Scientist: The target is the Clp R domain-containing protein from the Parcubacteria group, perhaps just one domain of it.
Target sequence: MFKLFSKKSSPSVTKTLSWDPTASQALEKALSQAPVPSALKGTVRKQLTKAAENQARLVDHDTVTAEDLMQGLLAKMPANLRSKIEQAAQKGPAGMKDLEDELRQK
Starting binder: NEEEEEEEERAVRMIILSLLLLIEESNGNTPRGLLAFVVILAGDDDEDEEEAEEALKEVEEYIKKAEQQ

In silico complex, binder last:
Amino acid sequence: MFKLFSKKSSPSVTKTLSWDPTASQALEKALSQAPVPSALKGTVRKQLTKAAENQARLVDHDTVTAEDLMQGLLAKMPANLRSKIEQAAQKGPAGMKDLEDELRQK
Amino acid sequence: NEEEEEEEERAVRMIILSLLLLIEESNGNTPRGLLAFVVILAGDDDEDEEEAEEALKEVEEYIKKAEQQ
């Protein structure tokens, strides 16, 4: 019999992981600086939290790191946008700042 | 401390750029662009369908209030 196929009704399989302070601070600081309306910040935080935790589980981390947060978010992005970020990062901090400035002007 | 500060700042920059790009891809000058942005970020997993509907409802309410000013 397949009793093992029954879902648990207690804490879901998507358990809440511990977060490195660096990761938590980066998430909150990014939300405070990004042009996301405050009414939507809760939704965005929830989705970024989910992405980071999924990435952490994928690599067998018990604690969400800043790297997990970045990689989890990149995994949600369309490939063309991910490529733009990677190209800007290859140019160093100046390249990333140039892209950010360009996007904010639009 | 220096390494932690640099790691934090790198992560902050990456998140902001990602959000800006998602907003731009979704026609981010309008409230409707913000709706598309949330749809992209929420994904298409059936297990998250209730959360996606709640997110869309919040965005629609935000759009309604923004249009009234």
Structures and changes in binding alike are computed here; nothing has been measured in the lab. With the starting binder as the reference, what does Thr30Ile do, at the start of the binder's second helix?

Colleague: Computed binding goes up by a large margin, and this mutant becomes the reference. Thr30 has no lasting contact with the target, while Ile30 lightly meets the target's Pro35. Swapping a polar side chain for a greasy one may suit that spot, though so slight a contact hardly explains so large a gain.

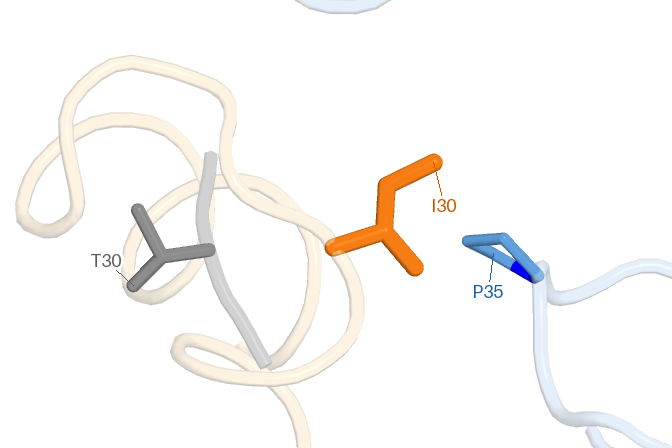
Thr30Ile, with the old side chain in gray, the new one in orange and the target's Pro35 in blue; the old binder is laid onto the new pose. Here and below, any dashes link polar atoms that lie close in one sampled model; the text follows the consensus of the predictions, so the two can differ.

Scientist: Next come three replacements together: Val12Ala in helix 1, Ile40Tyr in helix 2 and Gly43Ala in the loop after it.

Colleague: The mutant is predicted to bind better, and it is carried forward. Ala12 is smaller than valine yet keeps the same target neighbors, Ala26, Lys29 and Ala30. Tyr40 stays against the target's Pro78 but leaves Lys76, which now takes a hydrogen bond from the backbone of Ala43. An aromatic ring may suit Pro78, but nothing here separates the three effects.

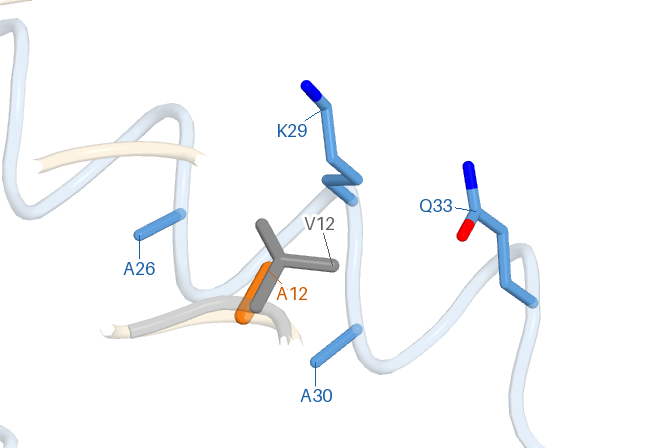
Val12Ala, with the target's Ala26, Lys29, Ala30 and Gln33.

Scientist: What about Glu7Ile, near the start of helix 1, with Phe37Asn in the middle of helix 2?

Colleague: This pair is expected to hurt badly, so the reference stays. Glu7 rests on the target's Ala66, with Glu67's like charge nearby; Ile7 moves to Thr22. Phe37 fills a greasy patch of Val44, Leu73 and Met77, where Asn37 keeps only a faint contact with Val44. Putting a polar side chain there is the likelier cause, though the two were not tried apart.

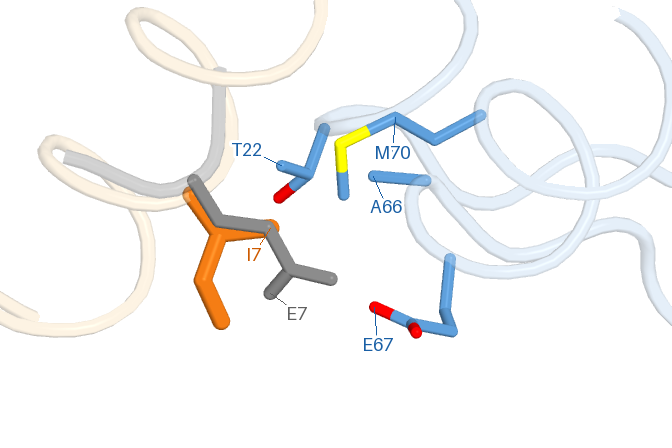
Glu7Ile, with the target's Thr22, Ala66, Glu67 and Met70.

Scientist: And Leu21Asp in helix 1, together with Glu47Gln in the loop before helix 3?

Colleague: Computed binding goes down sharply, and the reference is kept. Leu21 sits among the target's Leu81, Lys84, Ile85 and Leu103, whereas Glu47 only grazes Lys8. The mutant gets no reliable placement on the target, so its new contacts can't be read. A charge among those greasy residues is a plausible cause, but the pair leaves it unproven.

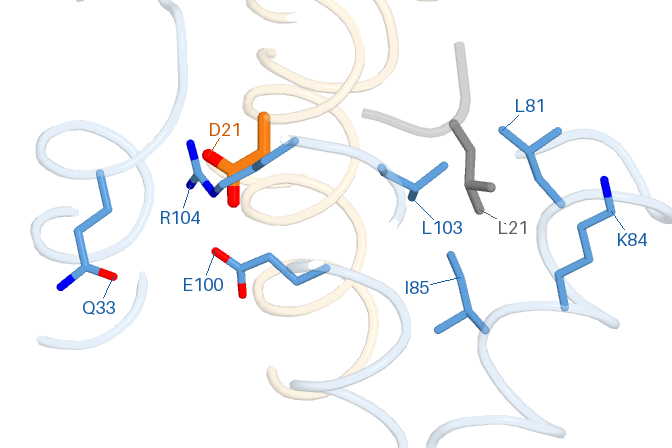
Leu21Asp, laid onto the earlier design's pose, with the target's Gln33, Leu81, Lys84, Ile85, Glu100, Leu103 and Arg104.

Scientist: Now Ser18Gly, mid-helix 1, and Ala42Thr, late in helix 2.

Colleague: The two together are predicted to bind better, and they give a new reference. Ser18 lies against the target's Leu73 and Met77; Gly18 makes only light contact with Met77 and Ile85. Thr42 has a firmer hold on Gln47 than Ala42 had. Taking a polar group away from greasy neighbors may help, but the gain can't be assigned to either replacement.

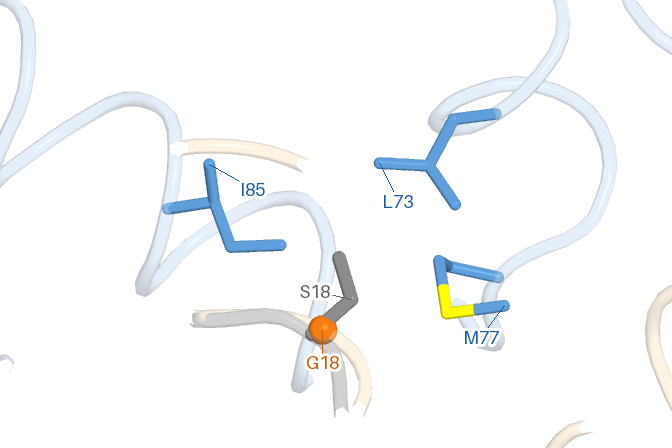
Ser18Gly, with the target's Leu73, Met77 and Ile85.

Scientist: Does reversing a charge matter? Take Glu8Arg, early in helix 1, with Leu22Phe further along it.

Colleague: Computed binding stays about level, so the reference is unchanged. Glu8 forms a salt bridge with the target's Lys29, which Arg8 cannot do; it hydrogen-bonds to Gln25 instead and still touches Ala26. Phe22 keeps Leu81 and adds Met77 and Pro78. The larger greasy surface may make up for the lost charge pair.

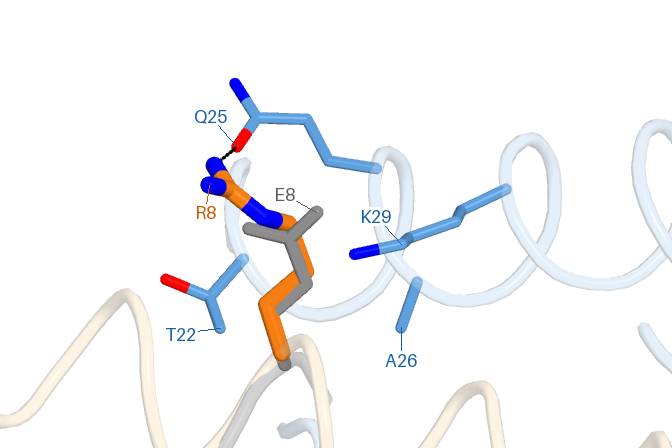
Glu8Arg, with the target's Thr22, Gln25, Ala26 and Lys29.

Scientist: Then three trims: Leu20Val and Glu24Asp in helix 1, and Asp45Gly in the loop after helix 2.

Colleague: No real change in binding is predicted, and the reference stands. Val20 loses the target's Pro35 but keeps Glu100, Leu103 and Arg104. Asp24 stays on Leu103 and adds a salt bridge with Lys106, while Gly45 gives up Asp45's salt bridge with Lys50. The charge pair gained may offset the one lost.

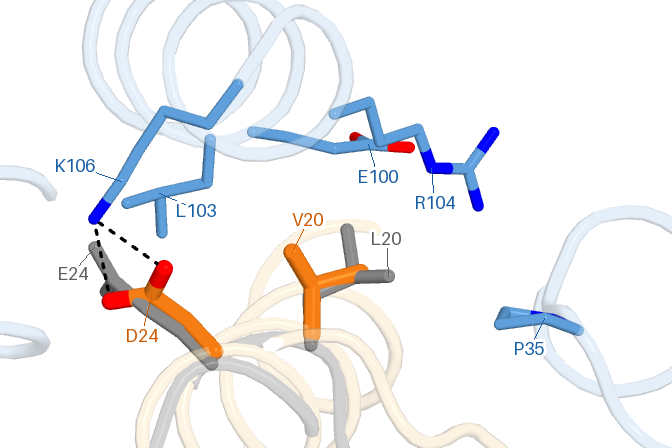
Leu20Val and Glu24Asp, with the target's Pro35, Glu100, Leu103, Arg104 and Lys106.

Scientist: Arg10Lys keeps its charge, and Gly18Arg puts a long side chain where the glycine now sits. Both are in helix 1.

Colleague: Together they are expected to hurt a great deal, and the reference remains. Arg10 lies along the target's Met70 and Met96, and Gly18 lightly meets Met77 and Ile85. The mutant has no dependable pose to compare. Arginine's bulk and charge at position 18 may be too much beside those greasy residues, but Arg10Lys can't be cleared.

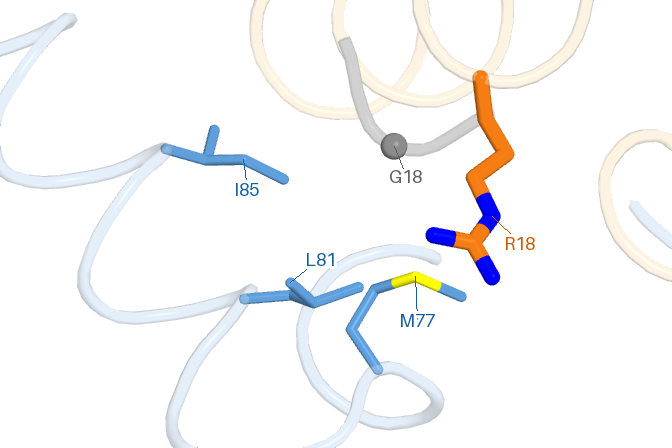
Gly18Arg, laid onto the earlier design's pose, with the target's Met77, Leu81 and Ile85.

Scientist: Met14Ser, alone, shortens a greasy side chain in the middle of helix 1.

Colleague: It leaves computed binding about where it was, and the reference holds. Met14 reaches the target's Met70, Ile85 and Met96; Ser14 keeps only Met70. That looks like a real loss of greasy contact, and the contacts don't explain why it costs so little.

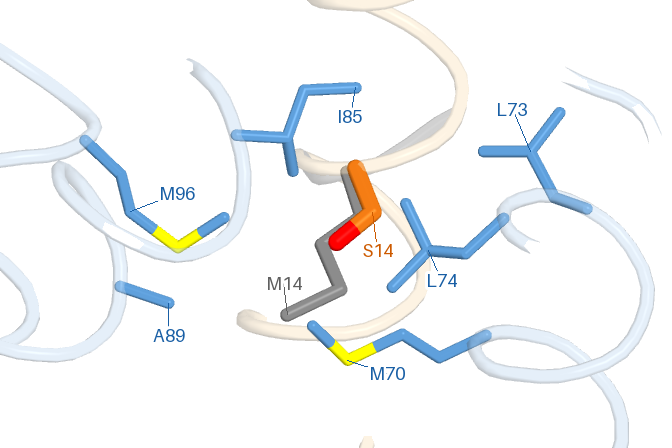
Met14Ser, with the target's Met70, Leu73, Leu74, Ile85, Ala89 and Met96.

Scientist: Position 8 again, this time Glu8Pro by itself.

Colleague: This mutant is predicted to bind worse, so it is dropped. Pro8 still touches the target's Gln25 and Ala26 and gains Thr22, but the salt bridge with Lys29 is gone. Arg8 lacked that bridge too, without a clear cost, albeit alongside Leu22Phe. Proline's poor fit within a helix may therefore matter more than the lost charge.

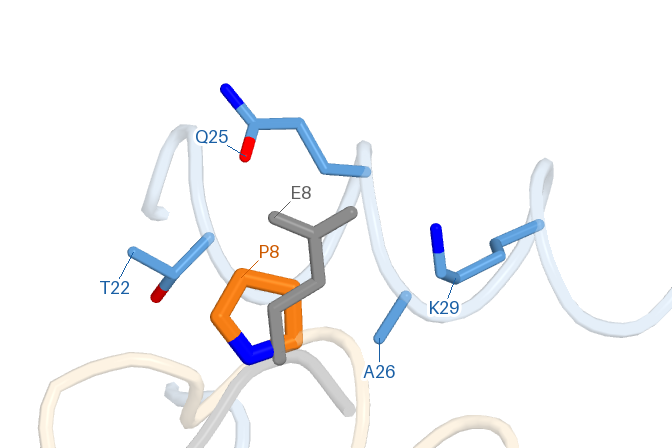
Glu8Pro, with the target's Thr22, Gln25, Ala26 and Lys29.

Scientist: What of Asp45Val and Asp46Gln in the loop, with Val59Asn in helix 3?

Colleague: Computed binding falls steeply, and the reference stays put. Val45 swaps a salt bridge with the target's Lys50 for faint contact with Lys50 and Lys76. Position 46 has no steady contact before or after. Val59 sits on Leu40, which Asn59 only brushes. Asp45Gly also lost the salt bridge, in a mutant that held level, so polar Asn59 beside Leu40 is a reasonable suspect, but not an isolated one.

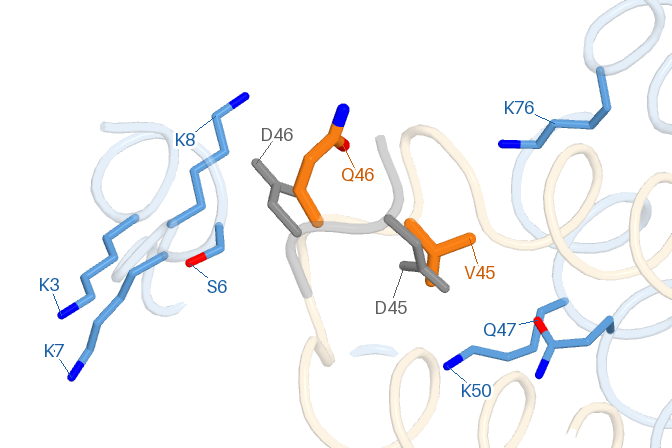
Asp45Val and Asp46Gln, with the target's Lys3, Ser6, Lys7, Lys8, Gln47, Lys50 and Lys76.

Scientist: Tyr40Phe, alone in helix 2, removes just a hydroxyl.

Colleague: Binding is predicted to be about the same, and the reference is kept. Both side chains rest on the target's Pro78. The ring probably matters more here than the hydroxyl.

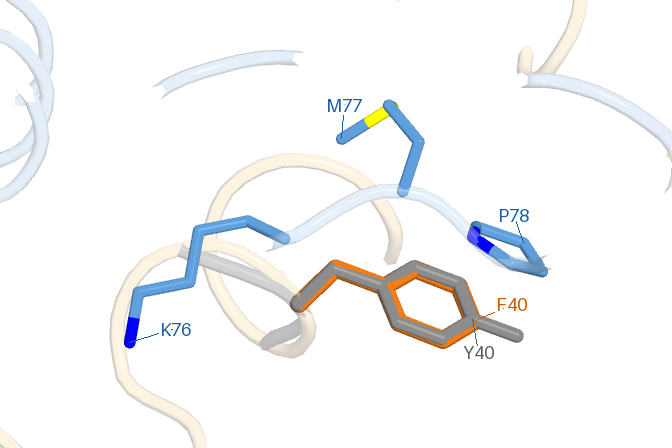
Tyr40Phe, with the target's Lys76, Met77 and Pro78.

Scientist: Two larger side chains next: Leu41Tyr in helix 2 and Ala55Glu in helix 3.

Colleague: Despite more contacts, the pair is expected to hurt badly, and the reference survives. Leu41 touches the target's Gln47, Leu48 and Lys76. Tyr41 loses Leu48 but reaches Ala51, Leu73 and Met77, with a hydrogen bond to Leu73's backbone. Glu55 keeps Gln47 and adds Thr43, Lys46 and a salt bridge with Lys50. Extra bulk may be crowding the interface, but the contacts don't show it.

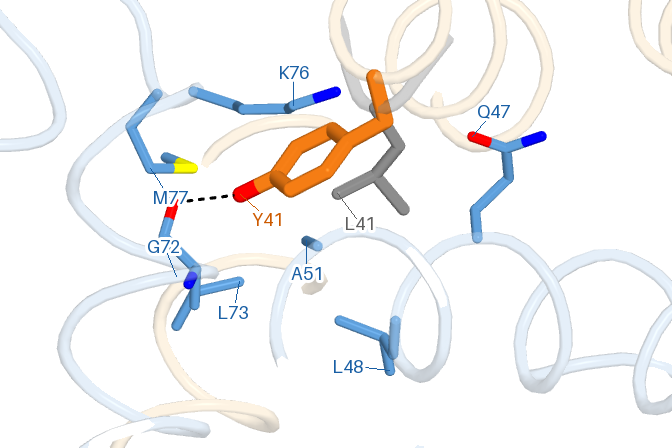
Leu41Tyr, with the target's Gln47, Leu48, Ala51, Gly72, Leu73, Lys76 and Met77.

Scientist: And two subtle ones: Leu34Ile in helix 2 with Glu51Asp in helix 3?

Colleague: Computed binding goes up, and this mutant becomes the reference. Ile34 keeps the target's Pro37 and adds Leu40. Asp51 retains its salt bridges with Lys46 and Lys50 and gains a hydrogen bond to Gln47. Both keep the character of the original side chain, greasy or acidic, which may be why they fit; their shares can't be separated.

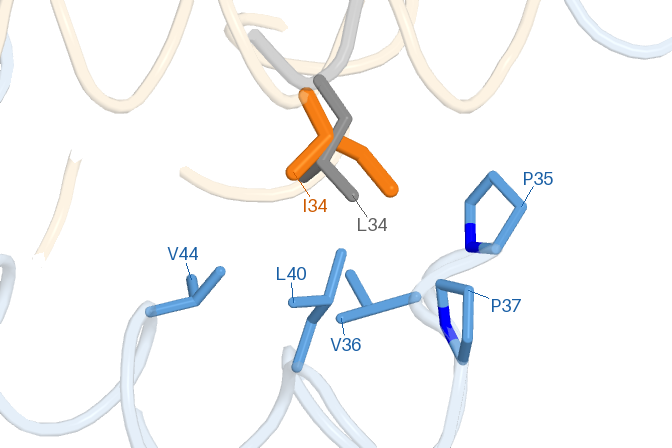
Leu34Ile, with the target's Pro35, Val36, Pro37, Leu40 and Val44.

Scientist: Ile16Thr and Leu19Ile, both in helix 1?

Colleague: Little difference is predicted, so the reference doesn't move. Ile16 touches the target's Ala30 and Glu100, Thr16 only Ala34. Leu19 sits on Pro35, and Ile19 shifts to Ala34. These are small trades between neighbors, which may be why they roughly cancel.

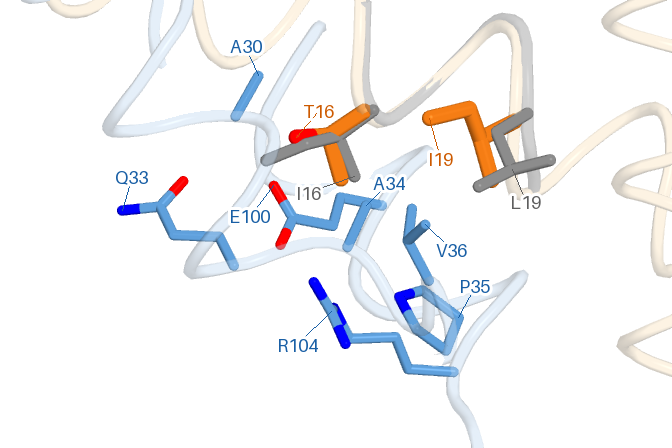
Ile16Thr and Leu19Ile, with the target's Ala30, Gln33, Ala34, Pro35, Val36, Glu100 and Arg104.

Scientist: Tyr40His in helix 2, with Glu58Lys in helix 3?

Colleague: Computed binding is again about even, and the reference is retained. His40 still rests on the target's Pro78, as Tyr40 does. Lys58 loses Glu58's hydrogen bond to Thr43, leaving light contact with Thr43 and Leu40. That bond may count for little, unless His40 is compensating.

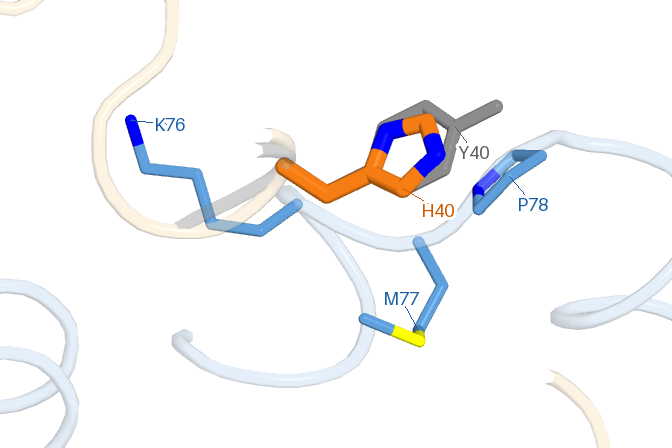
Tyr40His, with the target's Lys76, Met77 and Pro78.

Scientist: So which design comes out best overall?

Colleague: The mutant that brought in Leu34Ile and Glu51Asp. It also carries Val12Ala, Ser18Gly, Thr30Ile, Ile40Tyr, Ala42Thr and Gly43Ala, and its computed binding is far better than the starting binder's.
Final binder: NEEEEEEEERAARMIILGLLLLIEESNGNIPRGILAFVVYLTADDDEDEEDAEEALKEVEEYIKKAEQQ

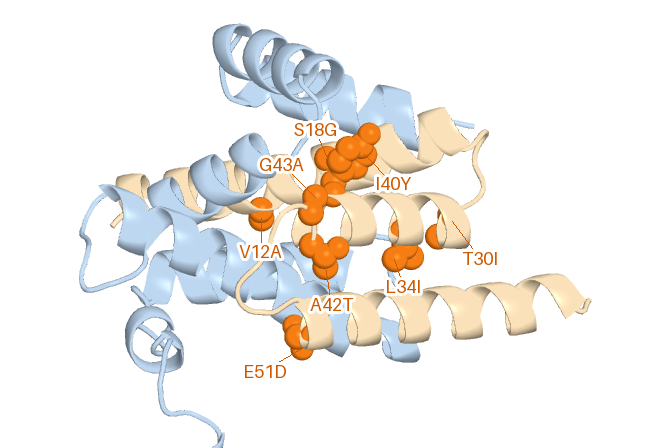
The whole final complex, with the target in pale blue, the binder in pale orange and the side chains that differ from the start as orange spheres.

Scientist: What does this target want from a binder?

Colleague: The predictions favor a greasy core with charges around it. In helix 1, Leu21 belongs among the target's Leu81, Ile85 and Leu103, and a charge there is best avoided. Position 18 seems to want something small. Arg10, beside Met70 and Met96 and paired with Glu67, is worth keeping. Position 8 accepts glutamate or arginine, but not proline.

In helix 2, isoleucine at position 30 has the clearest support, since it was tried alone. Positions 34, 37 and 41 want greasy side chains facing Pro37, Leu40, Val44 and Leu48, without a polar residue at 37 or added bulk at 41. Position 40 takes an aromatic ring against Pro78: tyrosine, phenylalanine and histidine are predicted to do about equally well.

In helix 3, a greasy Val59 suits Leu40, and an acidic residue at 51 suits Lys46 and Lys50. Asp45 also pairs with Lys50 but looks dispensable. The warnings about positions 10, 18, 21, 37, 41 and 59 all come from combined replacements, so each deserves a test alone.